Antibody Fv substitutions against a Bradyrhizobium HxlR-type protein

The target is an HxlR-type helix-turn-helix domain-containing protein from Bradyrhizobium, or possibly one domain of it. The site combines a partly hydrophobic helical surface with charged residues from a neighbouring loop and strand.

Target sequence: MKPVCLEPRSAAVLARMVAADRPVSAMEIGRDSGLYPNGTSQTWAELGLSLAGPLLEHRLAFKAGRRPIQFDITERGRIAIALFRIIATRQFETAQRKEVVSS

Starting antibody Fv: VH: DVQLQESGPGLVKPSQSLSLTCTVTGYSITSESSWNWIRQFPGNELEWMGYINSNGRTNYNPSLKSRISITRDTSKNQFFLQLNPVTTEDTATYYCARWHGINPGKTYWGQGTLVTVSA VL: DIKMTQSPSLMSASPGEKVTMTCSASSSVSMVYWYQQKPRSSPKPWIYLASNLFSGVPARFSGSGSGTSYSLTISSMEAEDAATYYCQQYYNRRATFGAGTKLEIK

In silico complex, binder last:
């Protein structure tokens, strides 16, 4: 499976979908993003639809319901977030290696 | 280090309830992971039984759905298996395991505990 | 539910031989894991996401595959590699294991 280049905001939504362990609504996606803490159900739903768009486009999530509209992570999405976390962990460990400094 | 330790009665009578505890140290069960029960039958076949997620949500193997319950006590950092009623076919070694749904390189199993179901 | 079929159920290899065992899924899967188990021990995580070695697993081990066909390979058999190997898939919040391949040293 080729790695999917995943933007941090998309990774955050996928991670929350995994943690929820069920289909989630657009309102939940928007509310739980923290990007609009003083929102309403309607403004959170609009934000959630916007955040879900790239996931649908890349088949990382799918519409799992319509009353209300709900989204769930695909197998492709599970691989994408898993690889994102593996890559991030490897980059962190590499950055913690210090170059030998001649003193 | 994350450690998991199974405990509970090693002998259970048919038609009664099997109850096991997994005690977790070195990691909070409310942190990002799924907390699983797996069993291994005398013929070495492995069966995933189900899990409880970090948010308390459960998913069960459909073959066990009418008999299984997985619960937790976050204050003791423990999660539990109940299987009721049991038959001799439930004789197995029971393992608890941490599977990380997002970082699959972080997986840990307990030592296992043998449960015999016998009259 | 997706069935995982492991082949062969039993095999033997001499030290230094290349070993390959297979795991077939009844439908396409992506999240495949391998475990090593020795007598009186719990299964040990060995390979994740088909091809990534867990920490501490010797480099002579490798995994490959996609879709419905997966394999575990040992480039050069060592006595300590004698064990039973299980594949496991995760799909739609559920997991299933293969029946295992028992690998013996000759």
């Amino acid at each position: 499976m080729k790695p999917v280049c995943l933007e941090p905001r998309s990774a955050a939504v996928l991670a929350r979908m995994v943690a929820a362990d069920r289909p989630v609504s657009a309102m939940e996606i928007g509310r739980d993003s923290g990007l609009y803490p003083n929102g309403t159900s309607q403004t959170w739903a609009e934000l959630g639809l916007s955040l879900a768009g790239p996931l649908l486009e890349h088949r990382l999530a799918f519409k799992a319901g319509r009353r209300p509209i709900q989204f769930d992570i695909t197998e492709r999405g599970r691989i994408a977030i898993a690889l994102f976390r593996i890559i991030a962990t490897r980059q962190f460990e590499t950055a913690q290696r210090k170059e030998v400094v001649s003193s | 280090d994350v450690q998991l330790q199974e405990s509970g009665p090693g002998l259970v009578k048919p038609s009664q309830s099997l109850s096991l505890t997994c005690t977790v140290t070195g990691y909070s069960i409310t942190s990002e992971s799924s907390w699983n029960w797996i069993r291994q039958f005398p013929g070495n076949e492995l069966e995933w039984m189900g899990y409880i997620n970090s948010n308390g949500r459960t998913n069960y193997n459909p073959s066990l759905k009418s008999r299984i319950s997985i619960t937790r006590d976050t204050s003791k950092n423990q999660f539990f298996l109940q299987l009721n009623p049991v038959t001799t076919e439930d004789t197995a070694t029971y393992y608890c395991a941490r599977w990380h749904g997002i970082n699959p390189g972080k997986t840990y199993w307990g030592q296992g505990t043998l449960v015999t179901v016998s009259a | 539910d997706i069935k995982m079929t492991q082949s062969p159920s039993l095999m033997s290899a001499s030290p230094g031989e290349k070993v390959t065992m297979t795991c077939s899924a009844s439908s396409s899967v992506s999240m495949v894991y391998w475990y090593q188990q020795k007598p009186r021990s719990s299964p040990k995580p060995w390979i994740y996401l088909a091809s990534n070695l867990f920490s501490g697993v010797p480099a002579r081990f490798s995994g490959s595959g996609s879709g419905t066909s997966y394999s575990l390979t040992i480039s050069s058999m060592e006595a300590e590699d004698a064990a039973t190997y299980y594949c496991q898939q995760y799909y739609n919040r559920r997991a299933t294991f293969g029946a295992g391949t028992k690998l013996e040293i000759k």

Numbering is sequential along each chain and follows no antibody scheme. Binder residues are marked heavy or light. Every structure and every verdict on binding here is computed, and none is measured.

At the start, heavy CDR-H2 and light Arg93 gather around target Asp21 in the loop. Heavy CDR-H3 lies against the helices, while light CDR-L1 and CDR-L3 cover target Glu75, Arg78 and Ile79. Each variant is built on the incumbent, the best design so far, and compared with it.

Heavy Pro104Val is expected to enhance affinity. In CDR-H3, proline rests against target Ala82 and Ile86. Valine keeps only Ala82, but neighbouring heavy Asn103 gains a hydrogen bond to target Arg85. Removing the proline ring may let the loop settle more favourably. This variant becomes the incumbent.

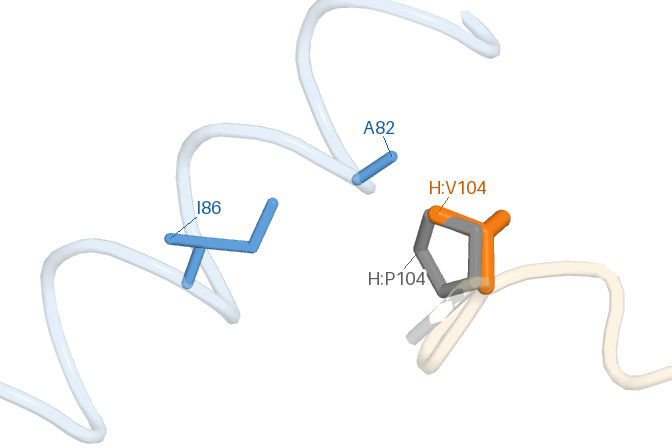
Heavy Pro104Val with target Ala82 and Ile86, showing the old side chain in gray, the new one in orange and target residues in blue. Only one of the repeated predictions is pictured each time, with dashes for its possible hydrogen bonds; some don't hold up in repeat predictions, and the text doesn't count them.

Heavy Arg57Trp leaves predicted affinity about the same. The CDR-H2 arginine hydrogen-bonds to the target Asp21 backbone and touches Asp21 and Arg22, whereas tryptophan makes no lasting contact. Heavy Asn53 also loses its packing against target Asp21, and light Ser30 gains a hydrogen bond to target Glu75. That bond and relief from repulsion by target Arg22 may offset the losses. The incumbent stays.

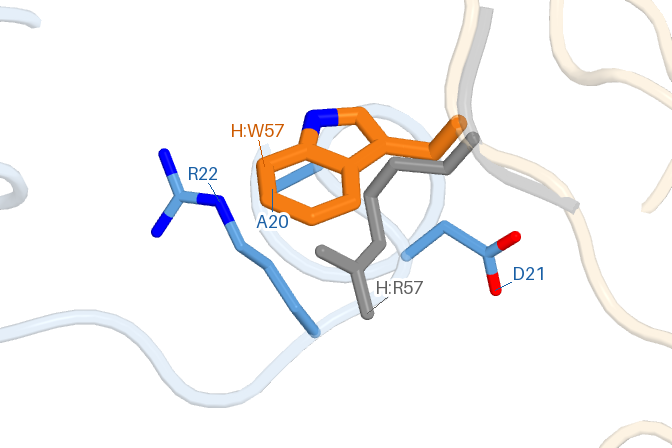
Heavy Arg57Trp beside target Ala20, Asp21 and Arg22.

Light Ser30Thr gives a poorer predicted binder and is dropped. This CDR-L1 position keeps its contact with target Ile79 and adds a hydrogen bond to Glu75. Target Arg85 gains a salt bridge from heavy Glu32 but loses its hydrogen bond from heavy Asn103. These exchanges do not clearly explain the decline.

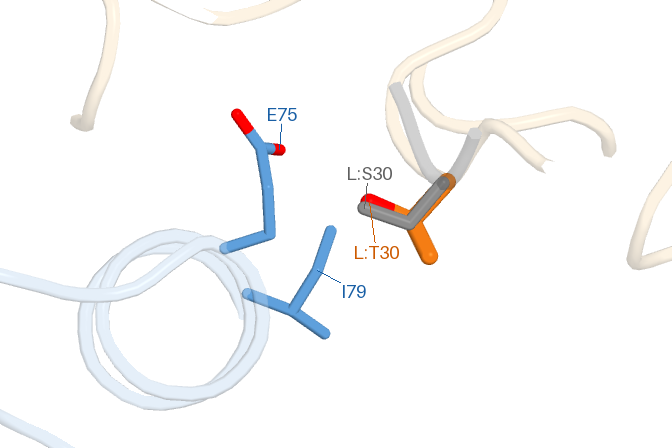
Light Ser30Thr with target Glu75 and Ile79.

Heavy Tyr51Trp is expected to reduce affinity sharply. The CDR-H2 tyrosine lies against target Asp21 and hydrogen-bonds to it, while the variant cannot be placed reliably on the target. The larger indole probably cannot present a donor where the tyrosine hydroxyl does. Tyrosine is retained.

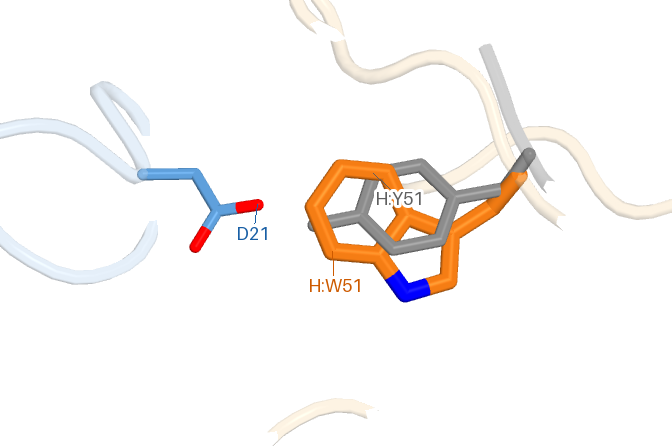
Heavy Tyr51Trp next to target Asp21.

With heavy Glu32Val, the Fv is a far poorer predicted binder, so glutamate stays. This CDR-H1 residue touches target Ala19 in the incumbent and pairs with target Arg85 in the starting design. With valine, the modelled complex is uncertain. Losing negative charge near that arginine may matter, as may the shorter, branched shape.

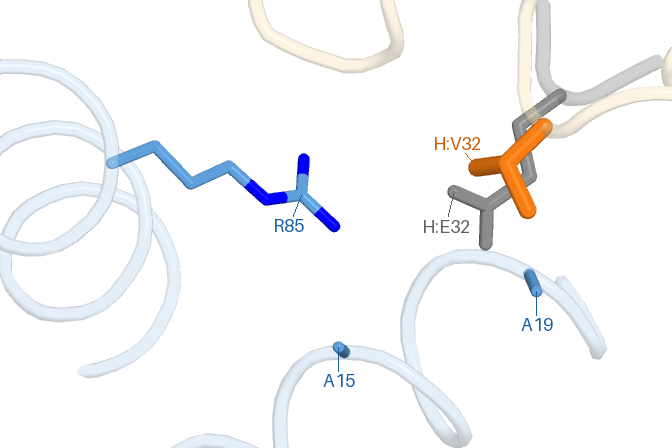
Heavy Glu32Val among target Ala15, Ala19 and Arg85.

Light Met31Tyr makes little difference to expected affinity. Both side chains reach from CDR-L1 to target Arg78 and Ile79. Tyrosine adds a hydrogen bond to the target Arg78 backbone, and heavy Asn103 comes to rest against target Arg85. The position seems to tolerate a ring, but the extra contacts bring no clear benefit and the substitution is not kept.

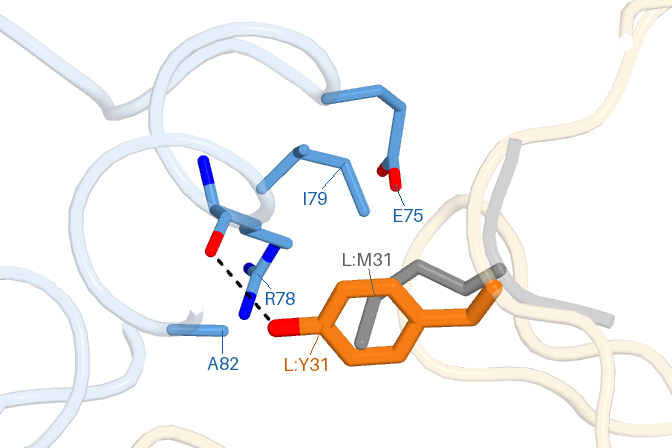
Light Met31Tyr with target Glu75, Arg78, Ile79 and Ala82.

Heavy Ile102Trp brings a large predicted loss of affinity and is rejected. The CDR-H3 isoleucine fits against target Ala15, Val18, Ile81 and Arg85, a mostly nonpolar patch on the helices. No dependable arrangement emerges with tryptophan, which is plausibly too bulky for that space.

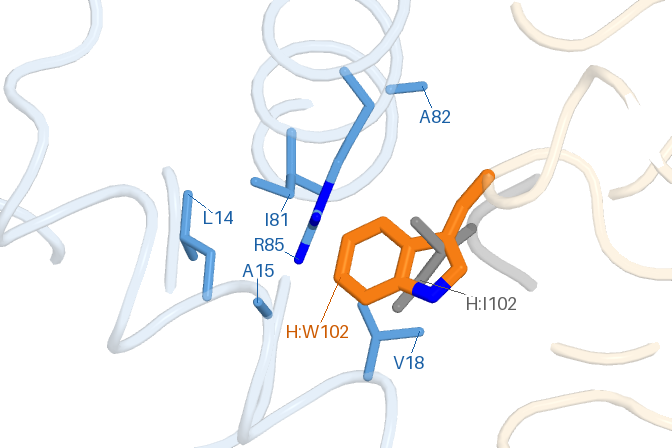
Heavy Ile102Trp amid target Leu14, Ala15, Val18, Ile81, Ala82 and Arg85.

Light Arg93Ser yields a much poorer predicted binder. From CDR-L3, arginine forms salt bridges with target Asp21 and Asp72, despite lying near the positive target Arg78. The serine variant has no well-defined placement, probably because a short, neutral side chain cannot span the acidic pair. The incumbent stands.

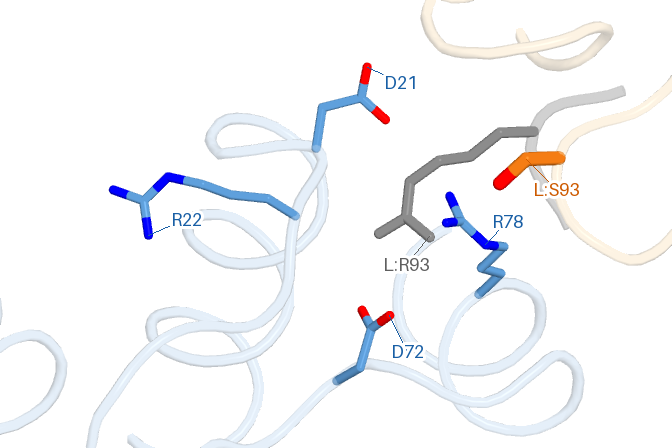
Light Arg93Ser, laid onto the earlier design's pose, with target Asp21, Arg22, Asp72 and Arg78.

Heavy Ile102Leu is expected to reduce affinity and is set aside. Isoleucine's contacts with target Ala15, Val18, Ile81 and Arg85 give way to an uncertain complex. Leucine has the same size and similar hydrophobicity, which may be why it costs less than tryptophan. That it still loses suggests the position of the branch matters.

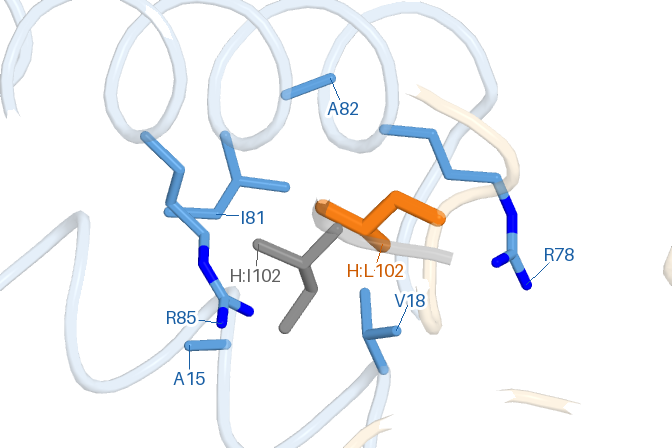
Heavy Ile102Leu with target Ala15, Val18, Arg78, Ile81, Ala82 and Arg85.

For light Arg93Asp, predicted affinity falls steeply, and arginine is kept. The substitution replaces the positive partner of target Asp21 and Asp72 with another acid. The variant's contacts cannot be trusted, but lost salt bridges and added repulsion are a likely cause.

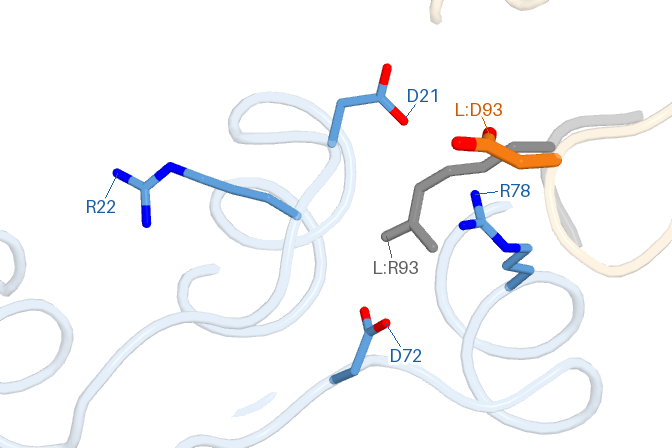
Light Arg93Asp, overlaid on the earlier design's pose, near target Asp21, Arg22, Asp72 and Arg78.

Heavy Tyr51Ile makes a far poorer predicted binder and is discarded. An isoleucine side chain cannot replace tyrosine's hydrogen bond to target Asp21, and the Fv finds no convincing position. Hydrocarbon alone appears to be a poor match for this carboxylate.

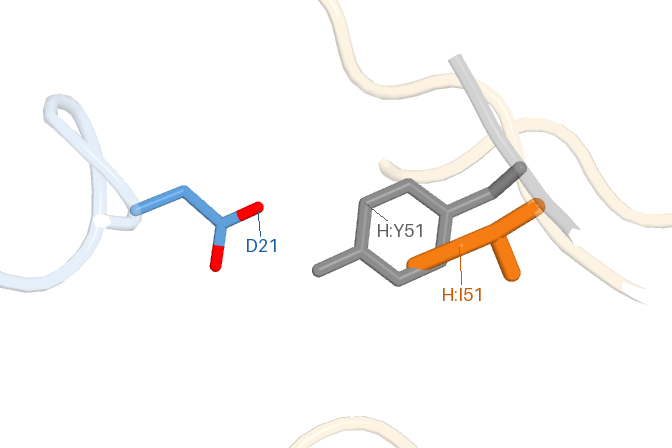
Heavy Tyr51Ile beside target Asp21.

Heavy Ile102Lys is expected to reduce affinity greatly. Isoleucine's fit against target Ala15, Val18, Ile81 and Arg85 has no reliable counterpart in the variant. Lysine would bring a charge into a largely nonpolar patch, next to a positive arginine, and both features are probably costly. Isoleucine remains.

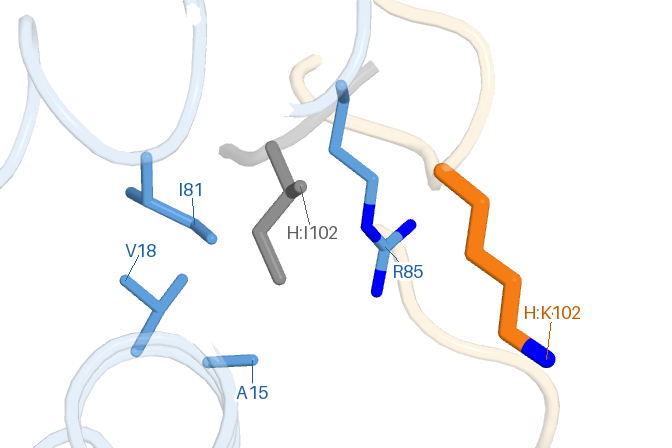
Heavy Ile102Lys, placed on the earlier design's pose, with target Ala15, Val18, Ile81 and Arg85.

Heavy Tyr51His produces a much poorer predicted binder and is not adopted. The variant's docking is too uncertain to show what replaces tyrosine's contacts with target Asp21. Histidine is aromatic and can donate a hydrogen bond, but it may be too short to do so here.

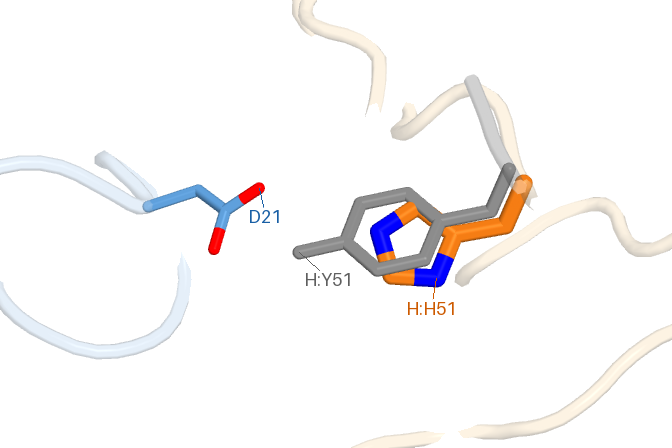
Heavy Tyr51His with target Asp21.

Light Ser30Gly gives a better predicted binder. Serine sits against target Ile79, which glycine only grazes. Elsewhere, light Leu49 in CDR-L2 gains packing against target Leu83, as does heavy Asn103 against target Arg85. A smaller, more flexible residue may let the Fv seat more closely, which would also fit the loss with the larger threonine. Glycine joins heavy Val104 in the incumbent.

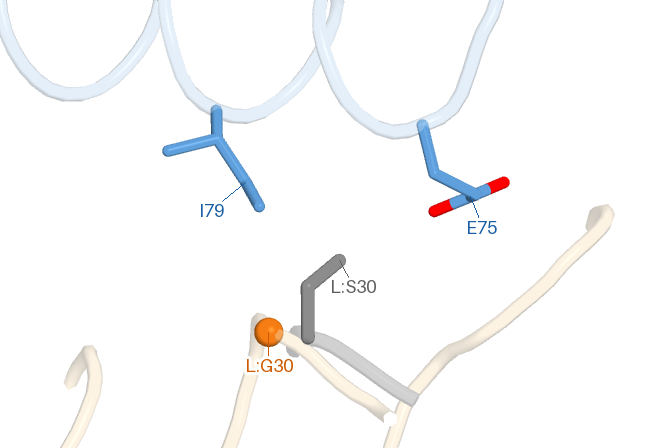
Light Ser30Gly near target Glu75 and Ile79.

Heavy Asn103Asp is expected to enhance affinity. The CDR-H3 asparagine touches target Arg85 and hydrogen-bonds to it. Aspartate preserves the packing and turns that link into a salt bridge. Since the shapes are nearly identical, charge complementarity is the likely source of the gain. The substitution is carried forward.

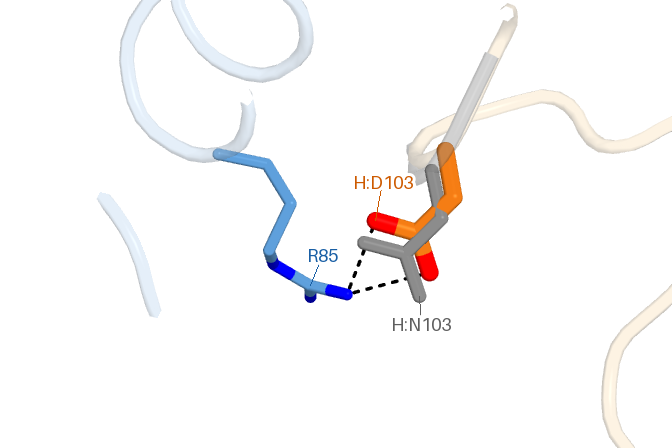
Heavy Asn103Asp beside target Arg85.

With light Arg93Tyr, expected affinity drops a long way. Tyrosine touches target Asp21 and Asp72 and hydrogen-bonds to the latter, and the light Gly30 backbone gains a hydrogen bond to target Glu75. The salt bridges are gone, however. Taken with serine and aspartate, this suggests that positive charge is what matters here. The incumbent is unchanged.

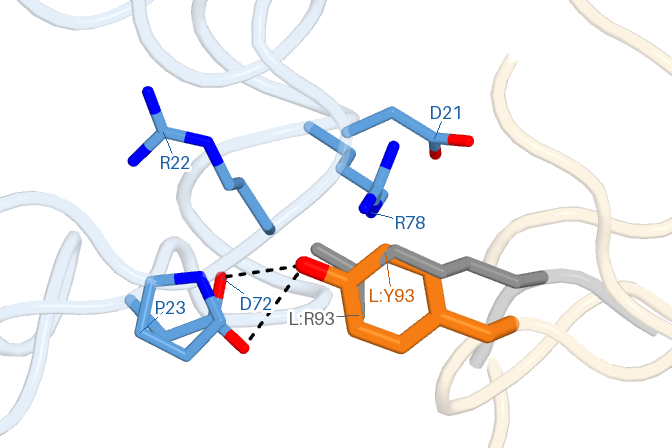
Light Arg93Tyr with target Asp21, Arg22, Pro23, Asp72 and Arg78.

Heavy Ser34His is roughly neutral for predicted affinity and is not carried forward. Serine in CDR-H1 has no persistent contact with the target, and histidine just brushes target Asp21. That aspartate meanwhile loses packing from heavy Arg57 and a hydrogen bond from heavy Asn59, so histidine seems to rearrange this cluster without improving it.

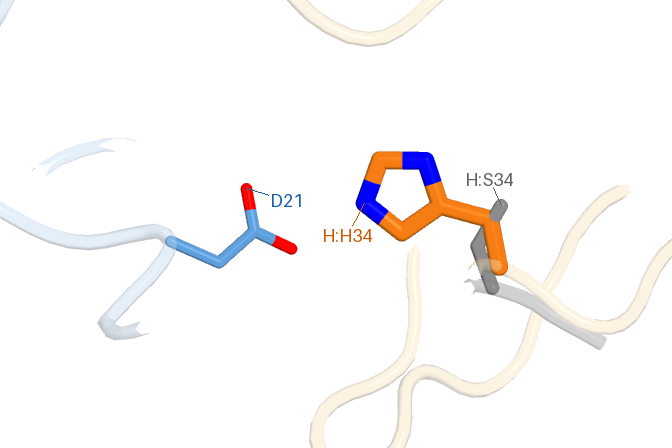
Heavy Ser34His next to target Asp21.

Heavy Tyr51Ser is a poorer predicted binder, so tyrosine stays. Serine has a hydroxyl but keeps neither the hydrogen bond nor the packing with target Asp21, presumably for lack of reach. The contacts do not show why it costs less than tryptophan, isoleucine or histidine.

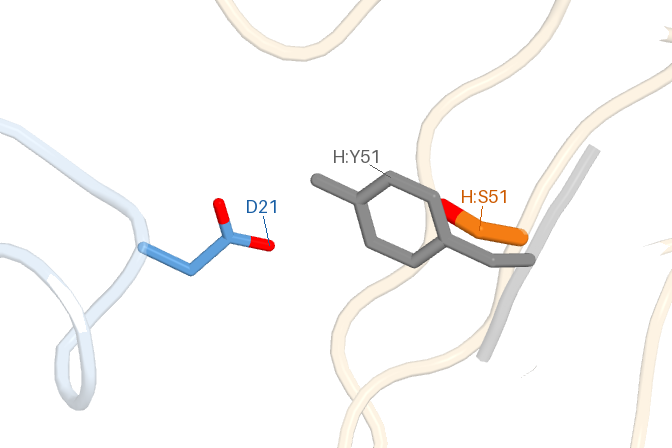
Heavy Tyr51Ser with target Asp21.

The best design overall carries heavy Pro104Val, heavy Asn103Asp and light Ser30Gly. It is a far better predicted binder than the starting Fv, and its interface is modelled with moderate confidence.

Final antibody Fv: VH: DVQLQESGPGLVKPSQSLSLTCTVTGYSITSESSWNWIRQFPGNELEWMGYINSNGRTNYNPSLKSRISITRDTSKNQFFLQLNPVTTEDTATYYCARWHGIDVGKTYWGQGTLVTVSA VL: DIKMTQSPSLMSASPGEKVTMTCSASSSVGMVYWYQQKPRSSPKPWIYLASNLFSGVPARFSGSGSGTSYSLTISSMEAEDAATYYCQQYYNRRATFGAGTKLEIK

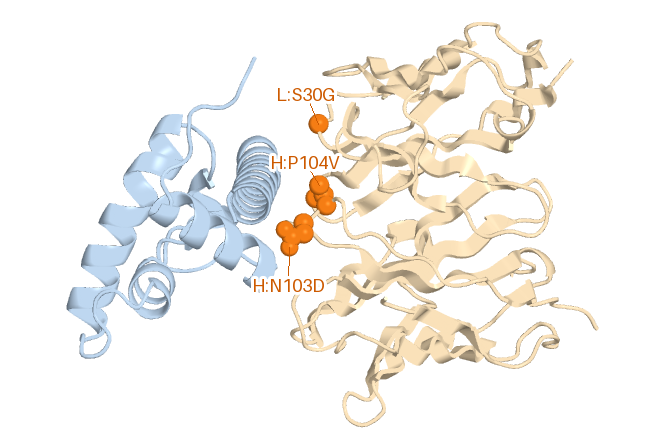
The whole final complex, with the target in pale blue, the binder in pale orange and the side chains that differ from the start as orange spheres.

Around target Asp21, the predictions favor a long hydrogen-bond donor and a positive charge. Heavy Tyr51 supplies the donor, backed in the final model by heavy Asn53 and Asn59, and light Arg93 bridges target Asp21 and Asp72. On the helices, they favor the branched shape of heavy Ile102 against target Ala15, Val18 and Ile81, aspartate at heavy 103 facing target Arg85, and glutamate over valine at heavy 32. Valine is preferred to proline at heavy 104, and glycine to serine or threonine at light 30.

The predictions argue against replacing heavy Tyr51, removing the positive charge at light 93, or putting extra bulk, positive charge or different branching at heavy 102. Heavy 34, heavy 57 and light 31 each accept the aromatic residue tried, without clear gain, and an added hydrogen bond does not by itself promise higher predicted affinity.